Side-chain changes in a nanobody against a DJ-1/PfpI domain-containing protein

The binder covered a surface near the N-terminus of a DJ-1/PfpI domain-containing protein from Lactobacillaceae, where a helix, a strand and adjoining loops presented nonpolar and charged side chains. All structures and binding outcomes here were computed predictions, and none came from an experiment.

Target sequence: MEQIPADCELLILIGGNSWQIKNSVLKQLLQDRLKNNKFVGAICGAVDYLAKNGLLTNFKHTGNAQYLWKDFDQYQNKSDFLEEQTVRDHNLVTANGTAPLEFTKQVLKMIKFKNSEQIDKDIYLYEFGFYQYCQKYGNPYA

Starting nanobody: DVQLVESGGGLVQPGGSLRLSCAASESDFEFYWWAWYRQGPGEQRELVAVILNDGRTYYADSVKGRFTISRDNAKNMVYLLMSNLRPEDTAVYYCNRLLGGPWGQGTQVTVSS

In silico complex, binder last:
């Protein structure tokens, strides 16, 4: 997991089976962060962790599949699940594990890393490659 | 790559104290959040304490009030001061960036009469 420097105040959570560890400290930290409007991004199994611990409450969200959360007693806002590659609601971006580029785009827009148009161009480059980018936008390194 | 060297473990009586140290080979040490974990025999690794880059700390309920995490950004060091130790604190202790890896060798803490 990569942390962005502190002046950005962004926490990125990338999922895997490691999220199954006993982790009441992480739950406390995430609760505090979300309550204080600090930026959080979660993708794949990390969203499963948020759902399991009731941390998606009051947020529109997505994830790998909602049916995986049927036994999560603390997941109470099922109607807020959107079947999209990524969902941003205020300070939270969630994403399906198959959508790392869309996740990255939404996170960069959330923190206002660059203007929205430039972020779209940057993501287009990585999605479709250099040659298709140049056909649409010209050489990005000229 | 991050290299992590934990030290300061040992055998201590119940009620005793130990100070664990972690030397991290990390060029951007001051910008990361650091943590101590522990793993008892046959148990899952457990997150014990976290210190943020702004100095805020978080603790597992089982150690709150007895353990203190701290950091020294000039020395790239993370510390865990453990007080009022109990037999159930017996474990191998590891430091890492919060949700990081790879792991160091850890340092064994054994609390026994």
């Amino acid at each position: 997991m990569e942390q962005i420097p502190a002046d950005c105040e962004l926490l990125i959570l990338i999922g895997g089976n490691s999220w199954q560890i006993k982790n009441s400290v992480l739950k406390q930290l995430l609760q505090d962060r979300l309550k204080n409007n600090k930026f959080v991004g979660a993708i794949c199994g990390a969203v499963d962790y948020l759902a399991k611990n009731g941390l998606l409450t009051n947020f529109k969200h997505t994830g790998n599949a909602q049916y995986l959360w049927k036994d999560f007693d603390q997941y109470q806002n099922k109607s807020d699940f959107l079947e999209e590659q990524t969902v941003r609601d205020h300070n939270l971006v969630t994403a399906n594990g198959t959508a790392p580029l869309e996740f990255t785009k939404q996170v960069l827009k959330m923190i206002k890393f660059k203007n929205s148009e430039q972020i779209d161009k940057d993501i287009y480059l990585y999605e479709f490659g250099f040659y298709q980018y140049c056909q649409k936008y010209g050489n990005p390194y000229a | 790559d991050v290299q992590l060297v934990e030290s300061g473990g040992g055998l201590v009586q119940p009620g005793g104290s130990l100070r664990l140290s972690c030397a991290a080979s990390e060029s951007d040490f001051e910008f990361y959040w650091w943590a101590w974990y522990r793993q008892g025999p046959g148990e899952q690794r457990e997150l014990v304490a976290v210190i943020l880059n702004d100095g805020r700390t978080y603790y597992a309920d089982s150690v709150k009030g007895r353990f203190t995490i701290s950091r020294d950004n000039a020395k790239n060091m993370v510390y865990l001061l453990m007080s009022n130790l109990r037999p159930e604190d017996t474990a191998v202790y590891y430091c890492n960036r919060l949700l990081g890896g790879p792991w160091g060798q850890g340092t064994q803490v054994t609390v026994s009469s």

Residues were numbered sequentially along each chain, without an antibody numbering scheme. Changed positions always belonged to the binder, and each trial was compared with the parent, the best design up to then.

Trial 1 changed Y to I at position 32, V to F at 50 and L to I at 99, and predicted affinity fell sharply. In the parent, CDR2's V50 lay against target V25 and CDR3's L99 against target W19, while CDR1's Y32 had no stable partner. The variant could not be placed reliably, leaving the cause unresolved.

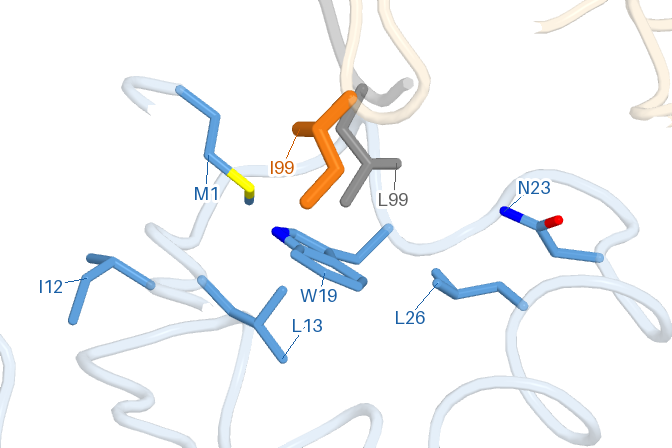
L to I at 99, overlaid on the parent's pose near target L13, W19 and L26, with the old side chain gray, the new orange and target residues blue. In every panel, a dashed line is a polar contact in that particular model; the text follows the consensus of the predictions, so the two can differ.

Trial 2, with V to T at 50, Y to T at 59 and L to V at 98, gave a predicted loss. Binder Y59 had hydrogen-bonded through its backbone to target Q28, and L98 had grazed target L29. The new pose was uncertain, though threonine's hydroxyl may have suited the nonpolar target V25 poorly.

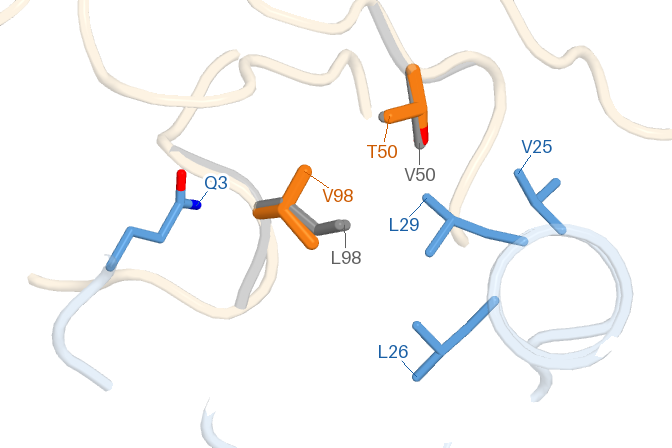
L to V at 98 and V to T at 50, overlaid on the parent's pose near target V25, L26 and L29.

Trial 3 combined W to Q at 33 with Y to F at 58, and predicted affinity fell. No dependable pose emerged. The changes removed an aromatic ring from target L11 and L29 and a hydroxyl that had bonded to target D32; either could have mattered.

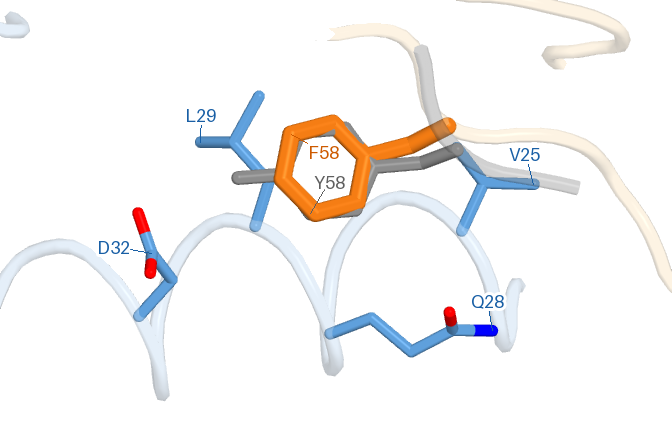
Y to F at 58, with target Q28, L29 and D32.

In trial 4, W to F at 33 and D to R at 54 raised predicted affinity. The smaller ring kept target L11 but left L29, which binder V50 now reached. Where D54 had no lasting contact, arginine lay against target E9 and hydrogen-bonded to the backbone of target A6. A positive side chain plausibly suited this acidic loop. The variant became the parent.

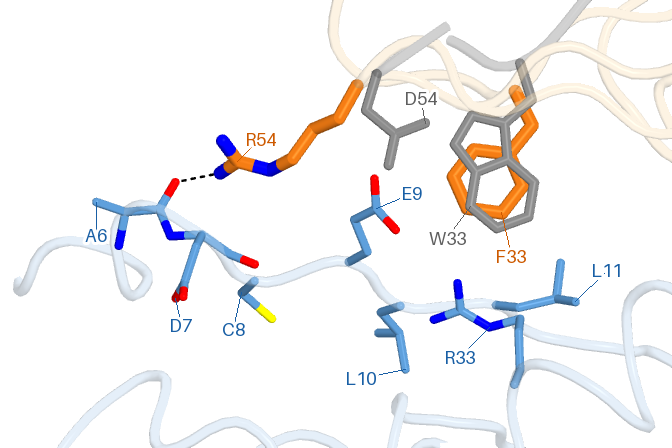
W to F at 33 and D to R at 54, with target A6, D7, E9 and L11.

Trial 5 introduced V to F at 50 and R to S at 56, at a large predicted loss. Phenylalanine may have crowded target V25 and L29, and serine could not preserve arginine's salt bridge to target D32. Without a trustworthy pose, both explanations remained tentative.

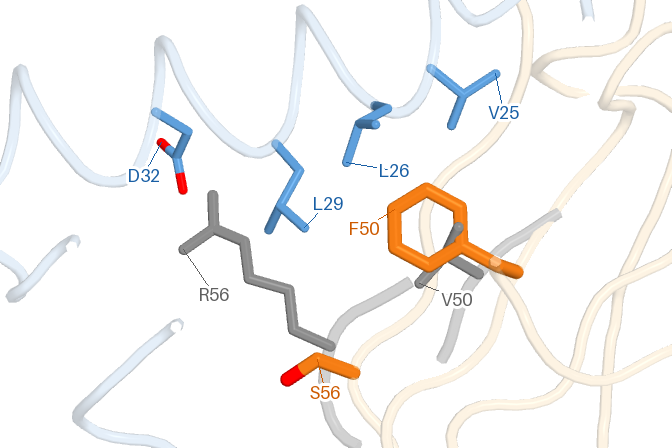
V to F at 50 and R to S at 56, with target V25, L29 and D32.

Trial 6 made L to E at 52, N to S at 53 and Y to F at 58, for a predicted gain. Leucine had only brushed target L29 and R33, whereas glutamate formed a salt bridge with R33, despite lying near the like-charged target E9. Serine replaced asparagine's packing against E9 with hydrogen bonds, including through its backbone. F58 still covered target Q28, L29 and D32 without the hydrogen bond to D32. The new polar contacts probably outweighed that loss, and all three changes were carried forward.

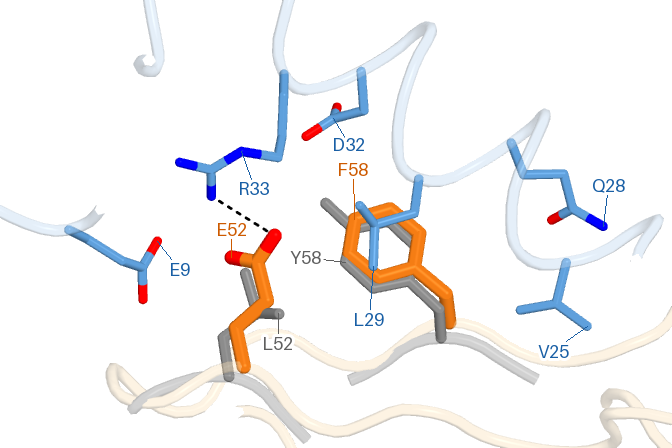
Y to F at 58 and L to E at 52, with target E9, Q28, L29, D32 and R33.

With V to A at 50 and R to K at 56 in trial 7, predicted affinity rose. Alanine made only glancing contact with target V25 and L29, while binder F33 settled against L29. Lysine kept the salt bridge to target D32 and, unlike arginine, avoided the positive target R33, though it remained near target K38. Binder E52 gained a salt bridge to K38 but also approached D32. The smaller residues may have let their neighbours fit better. This design became the parent.

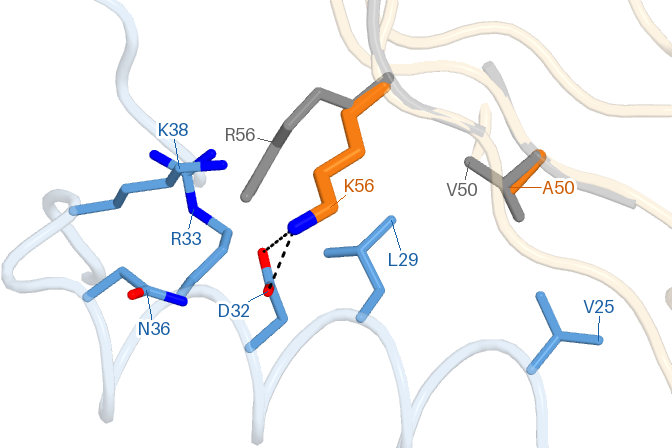
R to K at 56 and V to A at 50, with target V25, L29, D32, R33 and K38.

Trial 8 paired R to K at 54 with L to E at 98, and predicted affinity dropped steeply. Arginine had by now formed a salt bridge with target D7 and hydrogen bonds with D7 and E9; lysine merely rested against E9. Glutamate gave up leucine's packing on target L29, and binder F33 lost contact with target E9 and R33.

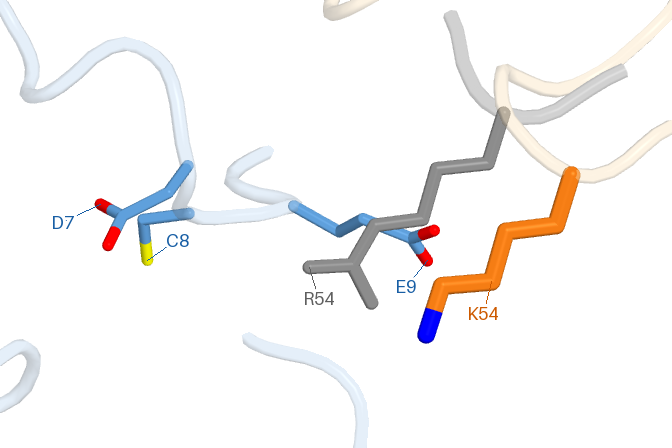
R to K at 54, with target D7, C8 and E9.

Trial 9 changed E to L at 52, R to N at 54 and G to E at 101, producing a large predicted loss. Leucine retained target L29 but could not pair with target R33 or K38, and asparagine scarcely reached target E9. E101 only skimmed target N17. New framework contacts with target K22 and L26 apparently did not compensate.

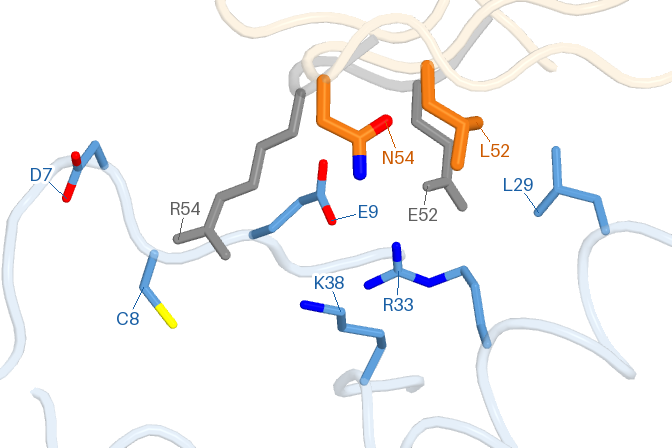
E to L at 52 and R to N at 54, with target D7, E9, L29, R33 and K38.

In trial 10, F to R at 33, S to N at 53 and K to F at 56 lowered predicted affinity greatly. The pose was unreliable. Plausible costs were a charge placed against target L11 and L29, disturbed bonding to target E9, and removal of the salt bridge to target D32.

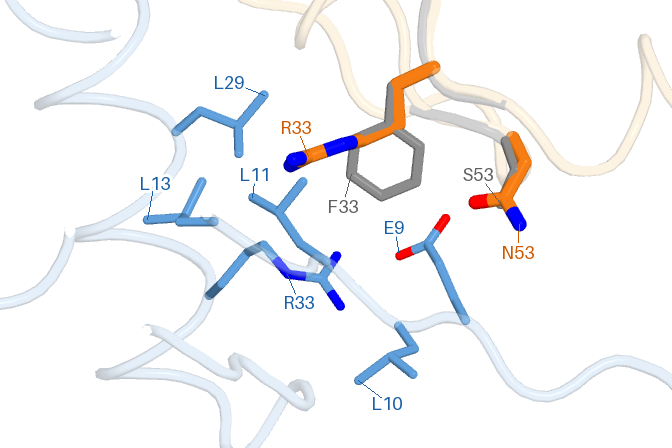
F to R at 33 and S to N at 53, overlaid on the parent's pose near target E9, L11 and L29.

Trial 11 carried E to Y at 52, S to K at 53 and F to M at 58, and the predicted loss was large. The original residues had paired with target R33 and K38, bonded to target E9 and covered the helix, respectively. No convincing placement was found to separate the effects.

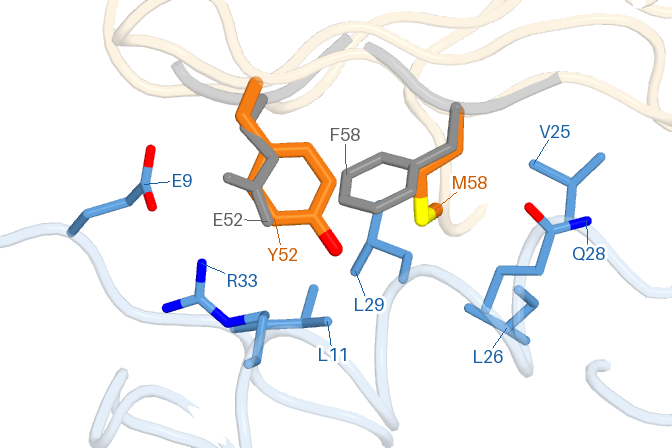
E to Y at 52 and F to M at 58, overlaid on the parent's pose near target Q28, L29 and R33.

Trial 12 restored two starting residues, through E to L at 52 and R to D at 54, and predicted affinity fell far below the parent's. The salt bridges to target R33, K38 and D7 disappeared, and aspartate found no stable partner on the acidic loop. Binder F33 and L98 also lost target L29, suggesting that the charged contacts had supported the nonpolar packing.

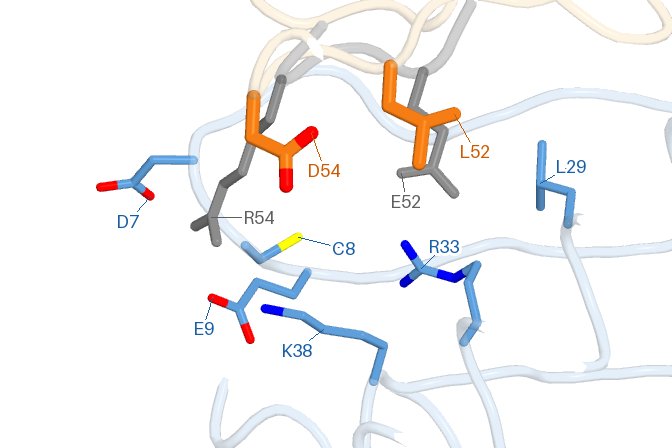
E to L at 52 and R to D at 54, with target D7, E9, R33 and K38.

For trial 13, S to F at 53 and L to Y at 98 brought a large predicted loss. Rings replaced the hydroxyl bonded to target E9 and the leucine against target L29. Crowding was possible, but the pose was too uncertain to show it.

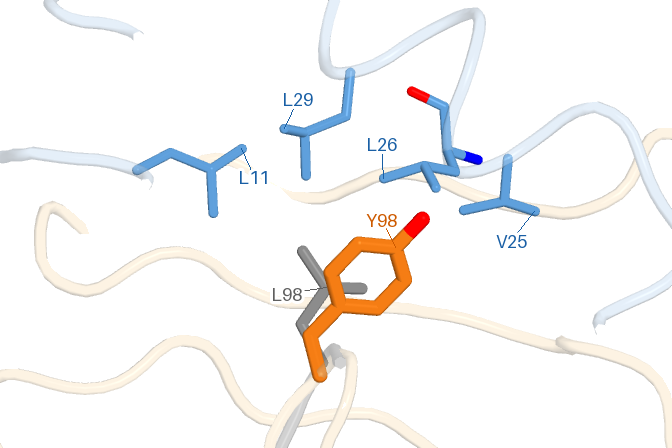
L to Y at 98, overlaid on the parent's pose near target L11, V25, L26 and L29.

Trial 14 changed S to T at 53 and F to Y at 58, and predicted affinity declined. Threonine kept the bonds to target E9 and tyrosine regained one to target D32, although binder R54 stopped packing against E9. The contacts did not clearly explain the decline.

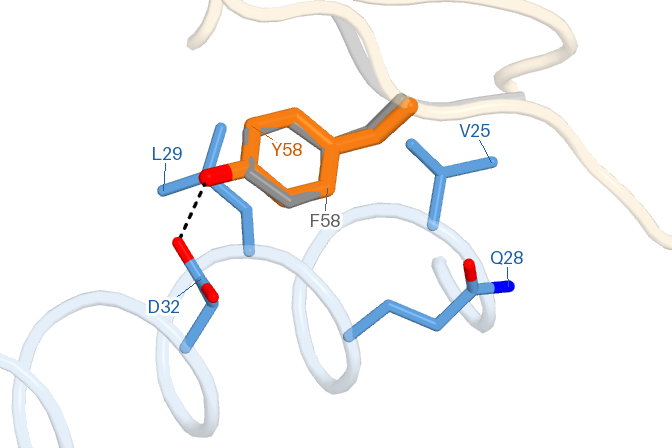
F to Y at 58, with target Q28, L29 and D32.

In trial 15, S to E at 53 and Y to W at 59 led to a steep fall in predicted affinity. Tryptophan preserved the backbone bond to target Q28. Glutamate traded serine's hydrogen bonds for a like charge beside target E9, the likelier cause. Binder R54 gained a salt bridge to E9, but F33 and E52 no longer packed against it.

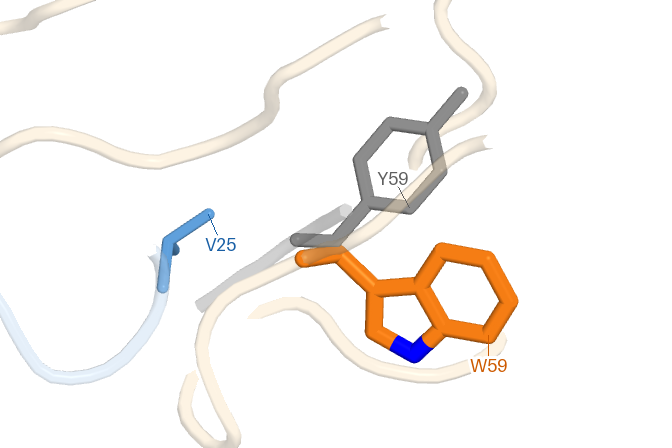
Y to W at 59, with target V25.

Trial 16, with R to H at 54 and L to Y at 99, yielded a large predicted loss. Histidine, shorter and mostly neutral, probably could not reproduce arginine's bonds to target D7 and E9, and tyrosine may have fitted poorly where leucine met target L13 and L26. The pose remained in doubt.

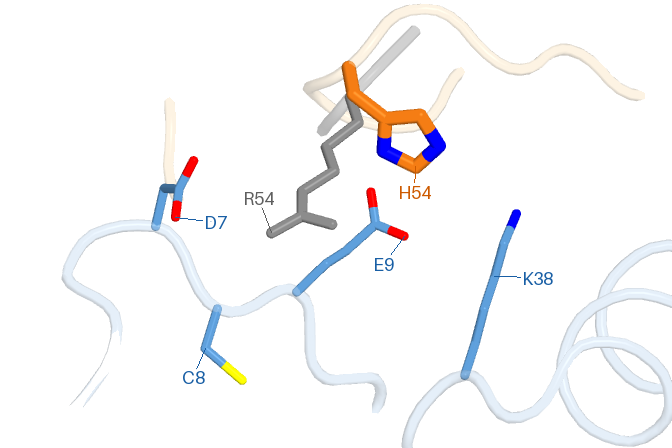
R to H at 54, overlaid on the parent's pose near target D7, C8 and E9.

The best design overall came from trial 7 and carried F33, A50, E52, S53, R54, K56 and F58. Its predicted affinity was far above that of the start, and its modelled interface was moderately confident.

Final nanobody: DVQLVESGGGLVQPGGSLRLSCAASESDFEFYFWAWYRQGPGEQRELVAAIESRGKTFYADSVKGRFTISRDNAKNMVYLLMSNLRPEDTAVYYCNRLLGGPWGQGTQVTVSS

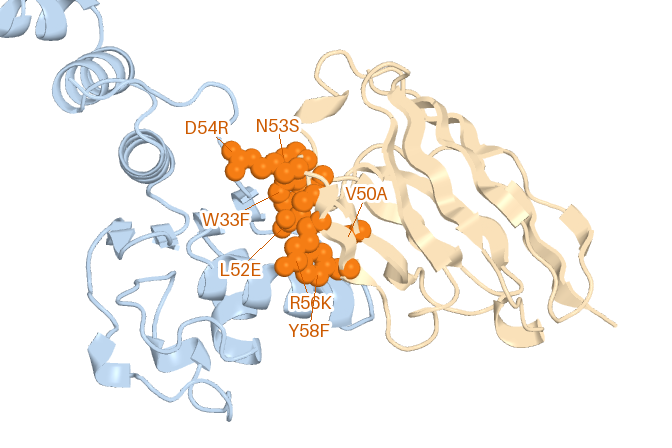
The final complex, with the target pale blue, the binder pale orange and side chains differing from the start as orange spheres.

The predictions favored nonpolar packing bordered by matched charges, although no change was tested alone. Binder F33, F58, L98 and L99 covered target L11, L13, L26 and L29, with a small residue at 50 and unchanged framework Y37 and L47 against target I21, N23 and V25. CDR2 supplied the polar contacts: glutamate at 52 for target R33 and K38, serine at 53 for E9, arginine at 54 for D7 and E9, lysine at 56 for D32, and the backbone at 59 for Q28. The predictions disfavored designs with polar or charged residues at 33, aromatic bulk at 50, 53, 98 or 99, acid at 53 or 98, or the loss of R54 or the salt bridges at 52 and 56.